Engineer: The target is a polymerase nucleotidyl transferase domain-containing protein from Amycolatopsis.

Target sequence: MCYIEPGDELAASLAQAIGRSRPEVSRLIRAYRATRFHPTSPAGRVLARHRSEVLALAHAHKAKNVRVFGSVARGEDDEGSDIDLLVDLDPDADLVDLAALDIELERLLGYPVDIVPARMLKRDIKSSALAEAVEL

Starting minibinder: MTPEQRRRRARNRRLIRKMLKFLIMLGERVAELAQDPELRGEYERAAALFERQTAFVTRFVRAVEAEERAQ

Predicted starting complex, target first:
């Protein structure tokens, strides 16, 4: 079970409520989250197709917890849209890591990518981005 | 200029542009944090990061300029 996230608390709460084991409920939560991002729009489909590569590139550049927000998260993107990604950075990440990640994701996805580290957002913009963000 | 030199210059310019974008974003967050005494610890960490990243970006730009002068 992946712990230290709200998902661990959710699994415990649901398991108790519905009379199922925590490992079983944790697997169901993971399965739901893995299918939650099902876009029908152009940039969203490309992002979903490359999900594992995007996560691997993010990890290689000290970024984790990749979430999509903006028009792609709302399913409102078109071929001219940017892909907006919200990430958490490791404490030792540098801006060159982010810049390189941005360049590599643009090459991989064929869309402009706007990577936004959560710790760099102003307070009110961070709140709105988190409210619409969808786990990748 | 060789095709390899042209591609490297383009890559460096993209990298610099992206780093400057992130530096601006961080600087704006630092300015916001400076206005809230309850977030003093977060402000100090963000400001230190901003100073370190500004120095790094400055060195990177200078290295790129030196490389291009040598071409």
């Amino acid at each position: 079970m992946c712990y230290i996230e709200p998902g661990d608390e959710l699994a415990a709460s649901l398991a108790q409520a519905i009379g199922r084991s925590r490992p079983e409920v944790s697997r169901l939560i993971r399965a739901y989250r893995a299918t939650r991002f099902h876009p029908t729009s152009p940039a969203g489909r490309v992002l979903a197709r490359h999900r594992s590569e995007v996560l691997a590139l993010a990890h290689a550049h000290k970024a984790k917890n990749v979430r999509v927000f903006g028009s792609v998260a709302r399913g409102e993107d078109d071929e001219g849209s940017d892909i907006d990604l919200l990430v958490d950075l490791d404490p030792d990440a540098d801006l060159v890591d982010l810049a390189a990640l941005d360049i590599e994701l643009e090459r991989l996805l064929g869309y402009p990518v706007d990577i936004v580290p959560a710790r760099m957002l102003k307070r009110d913009i961070k709140s709105s981005a988190l409210a619409e963000a969808v786990e990748l | 200029m060789t095709p390899e030199q042209r591609r490297r210059r383009a890559r460096n310019r993209r990298l610099i542009r992206k780093m400057l974008k992130f530096l601006i974003m961080l600087g704006e967050r630092v300015a916001e944090l400076a206005q809230d005494p309850e977030l003093r610890g977060e402000y100090e960490r963000a400001a230190a990061l901003f100073e370190r990243q500004t120095a790094f970006v400055t060195r990177f730009v200078r290295a790129v300029e030196a490389e291009e002068r040598a071409q």

Analyst: All structures and outcomes here are computed predictions, untested by experiment.

Engineer: Does R to E at position 29 of the binder help or hurt?

Analyst: It is predicted to hurt badly. In the starting design, which remains our reference, R29 on helix 1 rests against target M120 and hydrogen bonds to the backbone of L121. The variant has no reliable bound arrangement, perhaps because glutamate brings negative charge and cannot donate that bond.

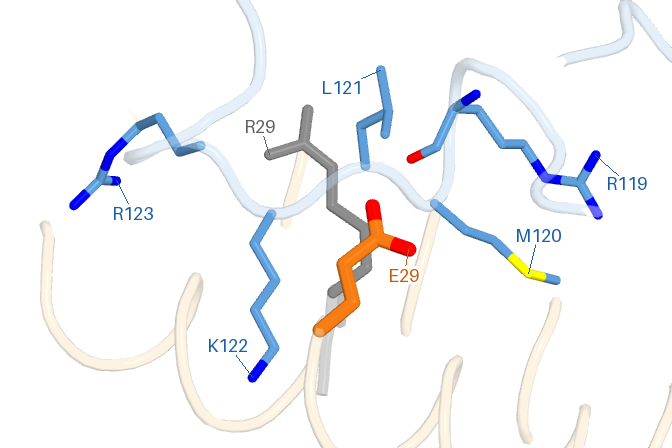
R to E at position 29, old side chain gray and new orange, with target residues R119 through R123 in blue. Each close-up shows one of several predicted models, with close polar atoms joined by dashes; only those that persist from model to model count as bonds in the text.

Engineer: Up, down or flat: where does F to V at position 56 take binding?

Analyst: Up, in the prediction, making this the reference. On helix 2, F56 touches target V96, whereas valine meets D94. Binder L49, V57 and F60 gain contacts with target R119, L95 and V96 respectively, though binder Q53 loses its hydrogen bond to D94. The smaller side chain may let the helix settle closer.

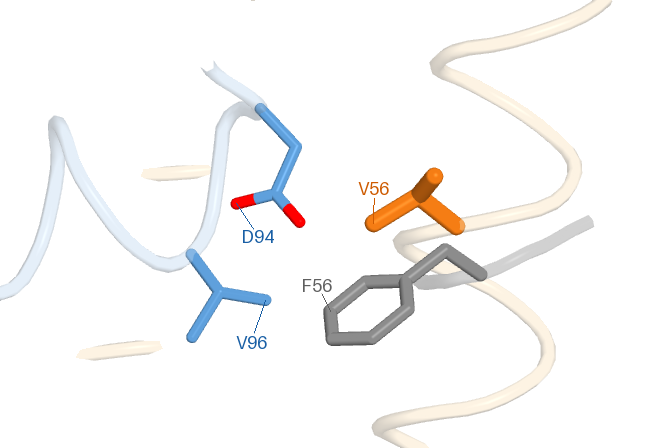
F to V at position 56, with target D94 and V96.

Engineer: Are R to Y at position 14 and K to V at position 18 worth making together?

Analyst: Probably not; predicted binding falls sharply. On helix 1, R14 forms a salt bridge with target E106, and K18 with D102 and E106. The variant cannot be placed with confidence. Removing both positive charges beside this acidic patch is a likely cause, though neither mutation is isolated.

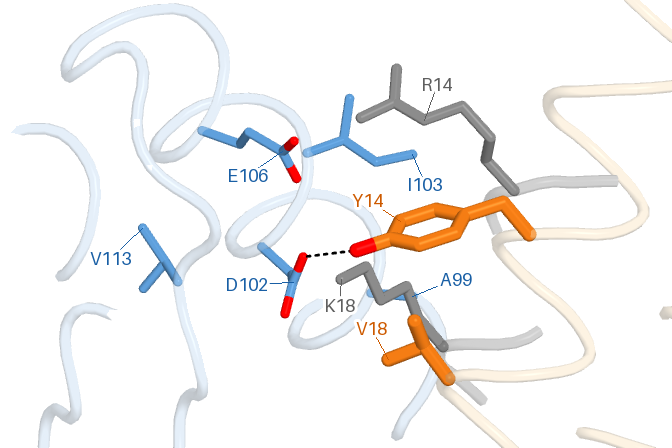
R to Y at position 14 and K to V at position 18, with target D102, I103 and E106.

Engineer: After K to Q at position 21 and L to R at position 39, is binding more or less avid?

Analyst: Less avid, as modelled. Position 21 on helix 1 loses its salt bridge to target D114, while R39 in the binder's loop puts positive charge beside target R123. Either could contribute.

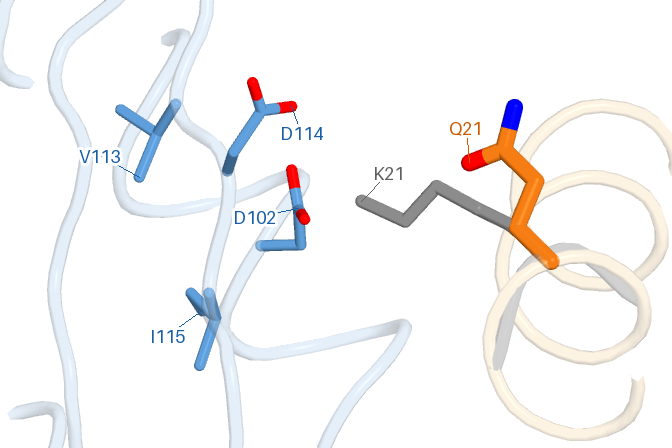
K to Q at position 21, with target D102 and D114.

Engineer: How does R to K at position 14 fare against the reference?

Analyst: About equally in the prediction, so R14 stays. Lysine preserves both the contact with target I103 and the salt bridge to E106, suggesting that either long, positive side chain serves.

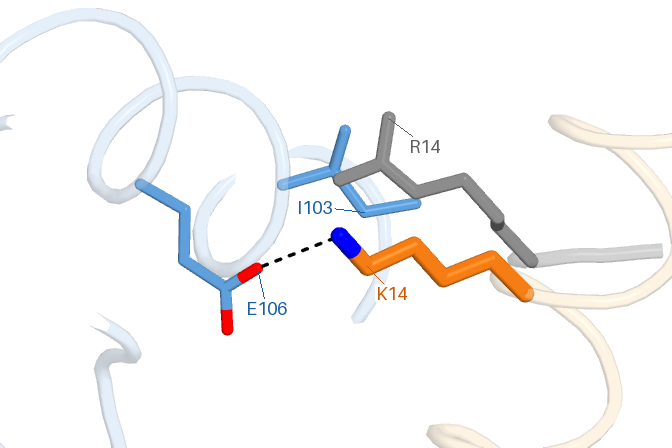
R to K at position 14, with target I103 and E106.

Engineer: Does L to D at position 15 help or hurt?

Analyst: It hurts predicted binding greatly. L15 on helix 1 nestles against target A99, A100 and I103, and with aspartate no convincing complex emerges. Burying a charge on that nonpolar patch probably costs too much.

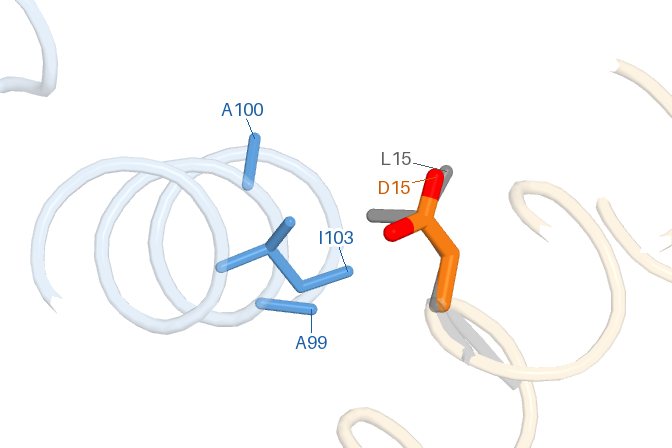
L to D at position 15, overlaid on the earlier design's pose, with target A99, A100 and I103.

Engineer: Up, down or flat for L to A at position 49 with F to L at position 60?

Analyst: Far down, by prediction. L49 touches target R119 and F60 touches target V96, but neither smaller replacement keeps a lasting contact. Binder V56 also leaves target D94. Helix 2 seems to lose its footing, though the blame cannot be divided.

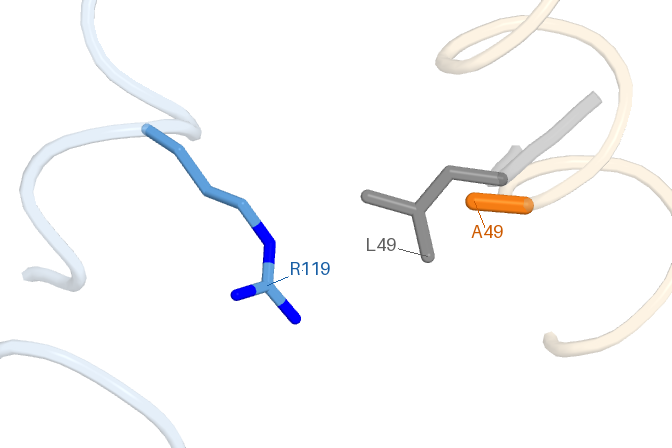
L to A at position 49, with target R119.

Engineer: Is E to D at position 32 worth it?

Analyst: Probably, yes. A gain in binding is predicted, and this becomes the reference. E32 on helix 1 touches target K122 and bonds to the R123 backbone, but lies near the negative D124. The shorter aspartate keeps the first two contacts, avoids D124, and adds a salt bridge and another backbone hydrogen bond with R123. Binder R29 also gains a bond to the target's R119 backbone. Better charge placement plausibly explains it.

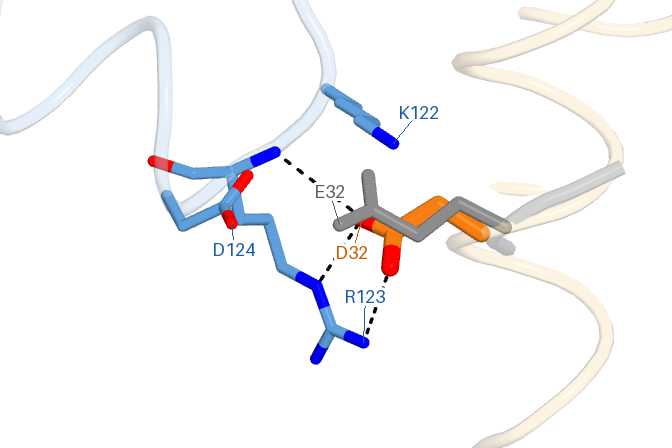
E to D at position 32, with target K122, R123 and D124.

Engineer: With E to A at position 28 and L to N at position 33, does the binder hold more or less tightly?

Analyst: Less tightly, the prediction says. These helix 1 positions lose a glancing contact with target K122 and packing against R123, respectively. Binder D32 also loses a backbone hydrogen bond to R123, so the pair may loosen the hold on this region.

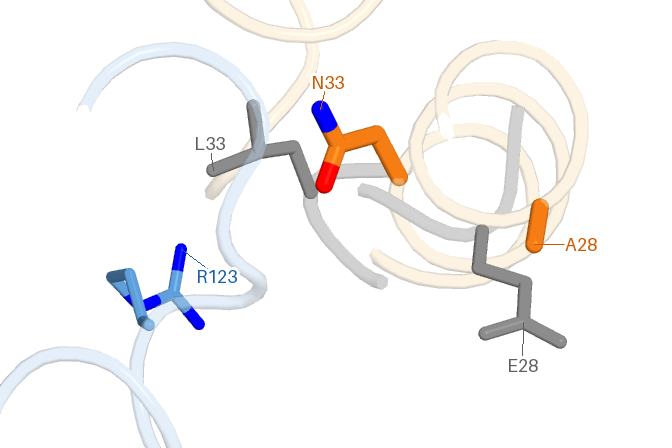
E to A at position 28 and L to N at position 33, with target R123.

Engineer: How does K to M at position 21 compare with the reference?

Analyst: It is predicted to fare far worse. Uncharged methionine gives up the salt bridge to target D114. Binder R11 also loses its bridge to target E104, and binder M25 its contact with target L121, so the damage may extend beyond one charge pair.

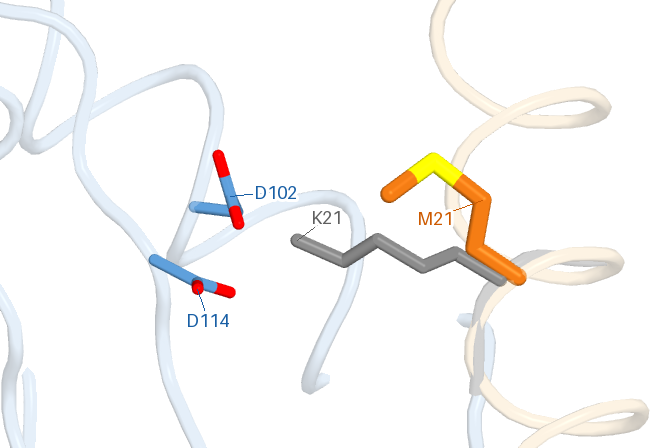
K to M at position 21, with target D102 and D114.

Engineer: Does F to P at position 22 help or hurt?

Analyst: Neither, as computed, so F22 stays. Proline retains target L95, L98 and P117 but misses I115, while other contacts come and go. Proline usually disrupts a helix, and the contacts do not explain why helix 1 tolerates it.

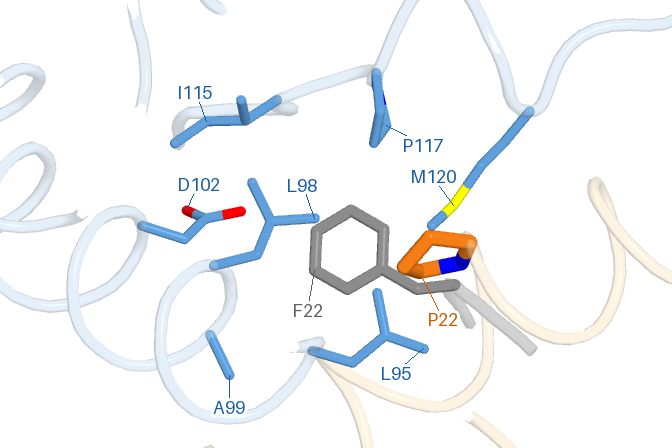
F to P at position 22, with target L95, L98, I115 and P117.

Engineer: Up, down or flat for R to D at position 29 with L to I at position 49?

Analyst: Predicted binding goes steeply down. D29 lacks arginine's hydrogen bonds to the target backbone at R119 and L121, and binder D32 loses its hydrogen bonds to target R123. Position 49 shifts from target R119 to M120. The earlier glutamate result casts suspicion on the acid at 29, but isoleucine may contribute.

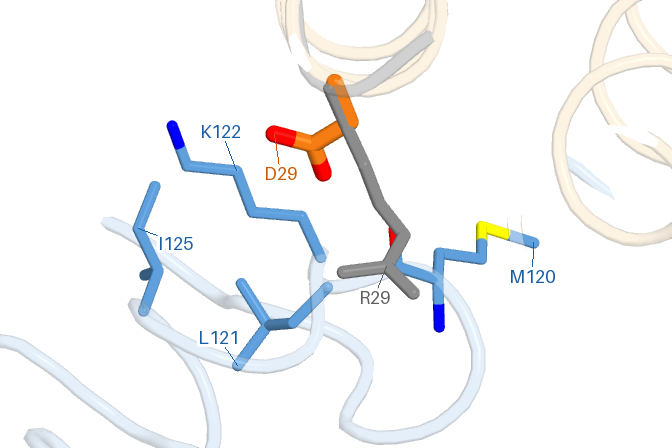
R to D at position 29, the old binder overlaid on the new pose, with target M120, L121 and K122.

Engineer: Is K to G at position 21 with L to D at position 49 worthwhile?

Analyst: Probably, yes. Binding is expected to improve, and both mutations join the reference. D49 turns simple packing against target R119 into a salt bridge, while G21 gives up the bridge to target D114. The new pairing may outweigh the loss, but neither mutation appears alone. Evidently K21 is dispensable in this combination.

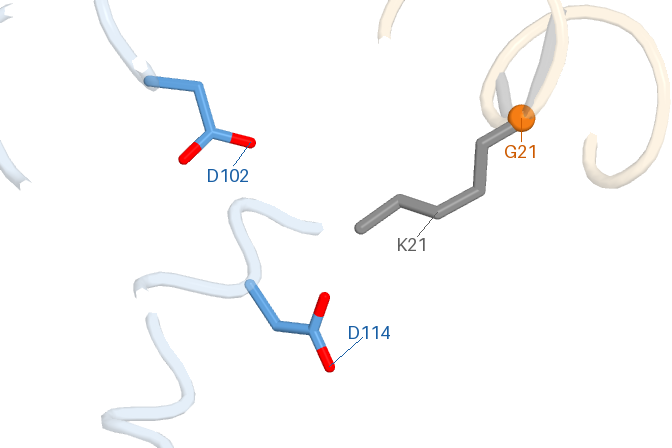
K to G at position 21, with target D102 and D114.

Engineer: After Q to H at position 53, is binding more or less avid?

Analyst: Much less avid, as modelled. Q53 on helix 2 hydrogen bonds to the target backbone at A93 and L95 and lies against D94 and L95. Histidine keeps only the L95 packing. Its rigid ring probably cannot reproduce the reach and geometry of glutamine's amide.

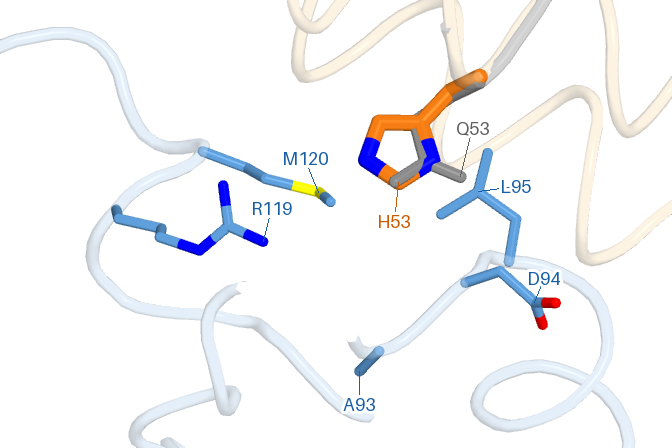
Q to H at position 53, with target A93, D94 and L95.

Engineer: How does the variant with R to Y at position 11 and I to S at position 24 fare?

Analyst: Better, by prediction, and it becomes the reference. On helix 1, position 11 trades a salt bridge with target E104 for packing against I103, which binder K18 now touches too. Position 24 has no consistent target contact either way. Covering the nonpolar I103 may help, though an indirect effect of serine remains possible.

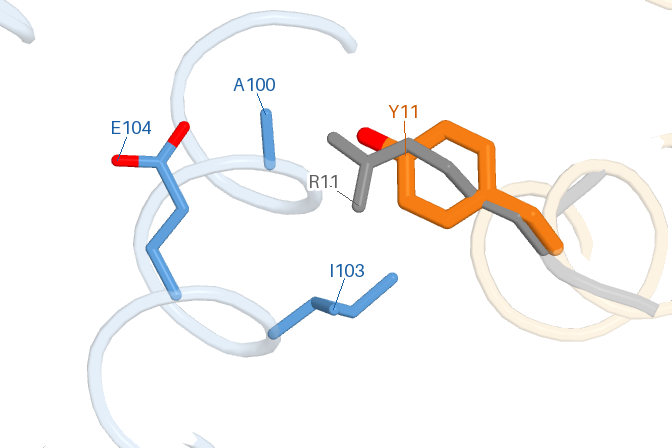
R to Y at position 11, with target A100, I103 and E104.

Engineer: Do R to F at position 29 and L to W at position 33 help or hurt?

Analyst: They are predicted to hurt. F29 still lies against target R119, M120 and L121, but its ring cannot make arginine's backbone hydrogen bonds. W33 touches target R123 as leucine does. The missing bonds may matter, as may tryptophan's bulk.

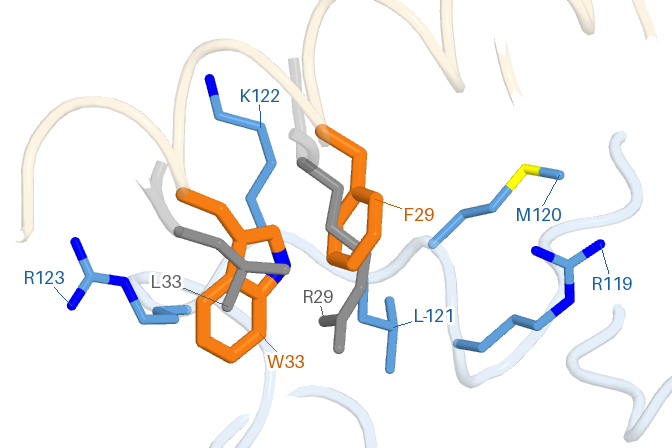
R to F at position 29 and L to W at position 33, with target R119 through R123.

Engineer: Up, down or flat for R to Y at position 29?

Analyst: Flat, in the prediction, so R29 stays. Tyrosine packs like phenylalanine, with the same shifts elsewhere, yet keeps a hydrogen bond to the target's R119 backbone. That suggests a donor matters more than positive charge, although the phenylalanine variant also carries W33.

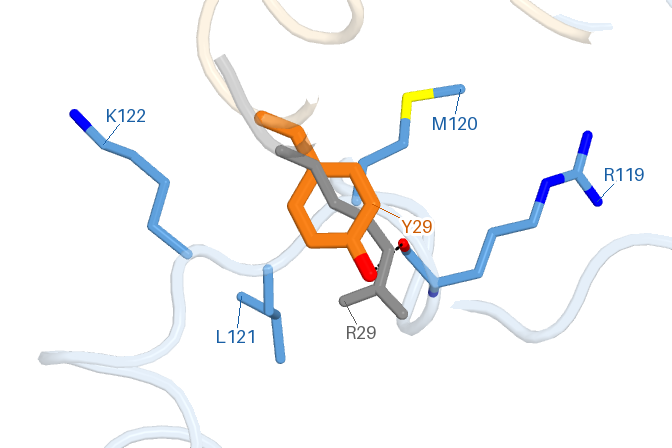
R to Y at position 29, with target R119, M120 and L121.

Engineer: Is M to I at position 19 worth it?

Analyst: Not for binding; no change is expected, and M19 stays. Both side chains reach from helix 1 to target L95 and V96. Isoleucine and binder F22 also pick up target A99 without evident benefit, so either hydrophobic residue seems adequate.

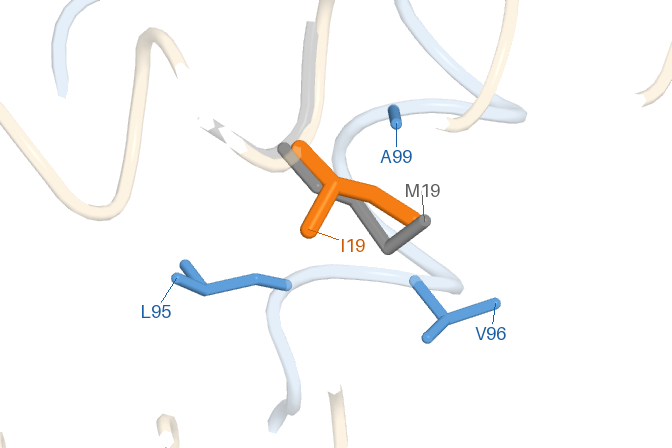
M to I at position 19, with target L95, V96 and A99.

Engineer: Which design is best overall?

Analyst: The current reference, predicted to bind far better than the start, with a confidently modelled interface. It carries R to Y at position 11, K to G at 21, I to S at 24, E to D at 32, L to D at 49 and F to V at 56.

Final sequence: MTPEQRRRRAYNRRLIRKMLGFLSMLGERVADLAQDPELRGEYERAAADFERQTAVVTRFVRAVEAEERAQ

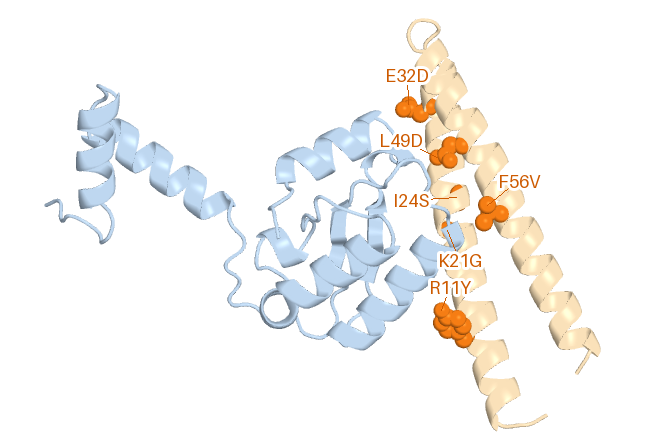
The whole final complex, target pale blue and binder pale orange, with side chains that differ from the start as orange spheres.

Engineer: What does this target want from a binder?

Analyst: The predictions favor a nonpolar core flanked by matched charges. Binder Y11, L15, M19 and F22 cover the target's hydrophobic surface from L95 to I103, and binder M25 and L26 meet target M120. On helix 2, valine beats phenylalanine at 56, with V57 and F60 reaching target L95 and V96. Positive side chains at binder 14 and 18 suit the target's D102 and E106 patch, while aspartates at binder 32 and 49 pair with target R123 and R119.

They also favor hydrogen bonds to the target backbone, from glutamine at 53 and arginine or tyrosine at 29. They argue against acids at binder 15 or 29, histidine at 53 and methionine at 21. Among paired changes, they particularly disfavor removing both charges at 14 and 18, or shrinking 49 and 60 together.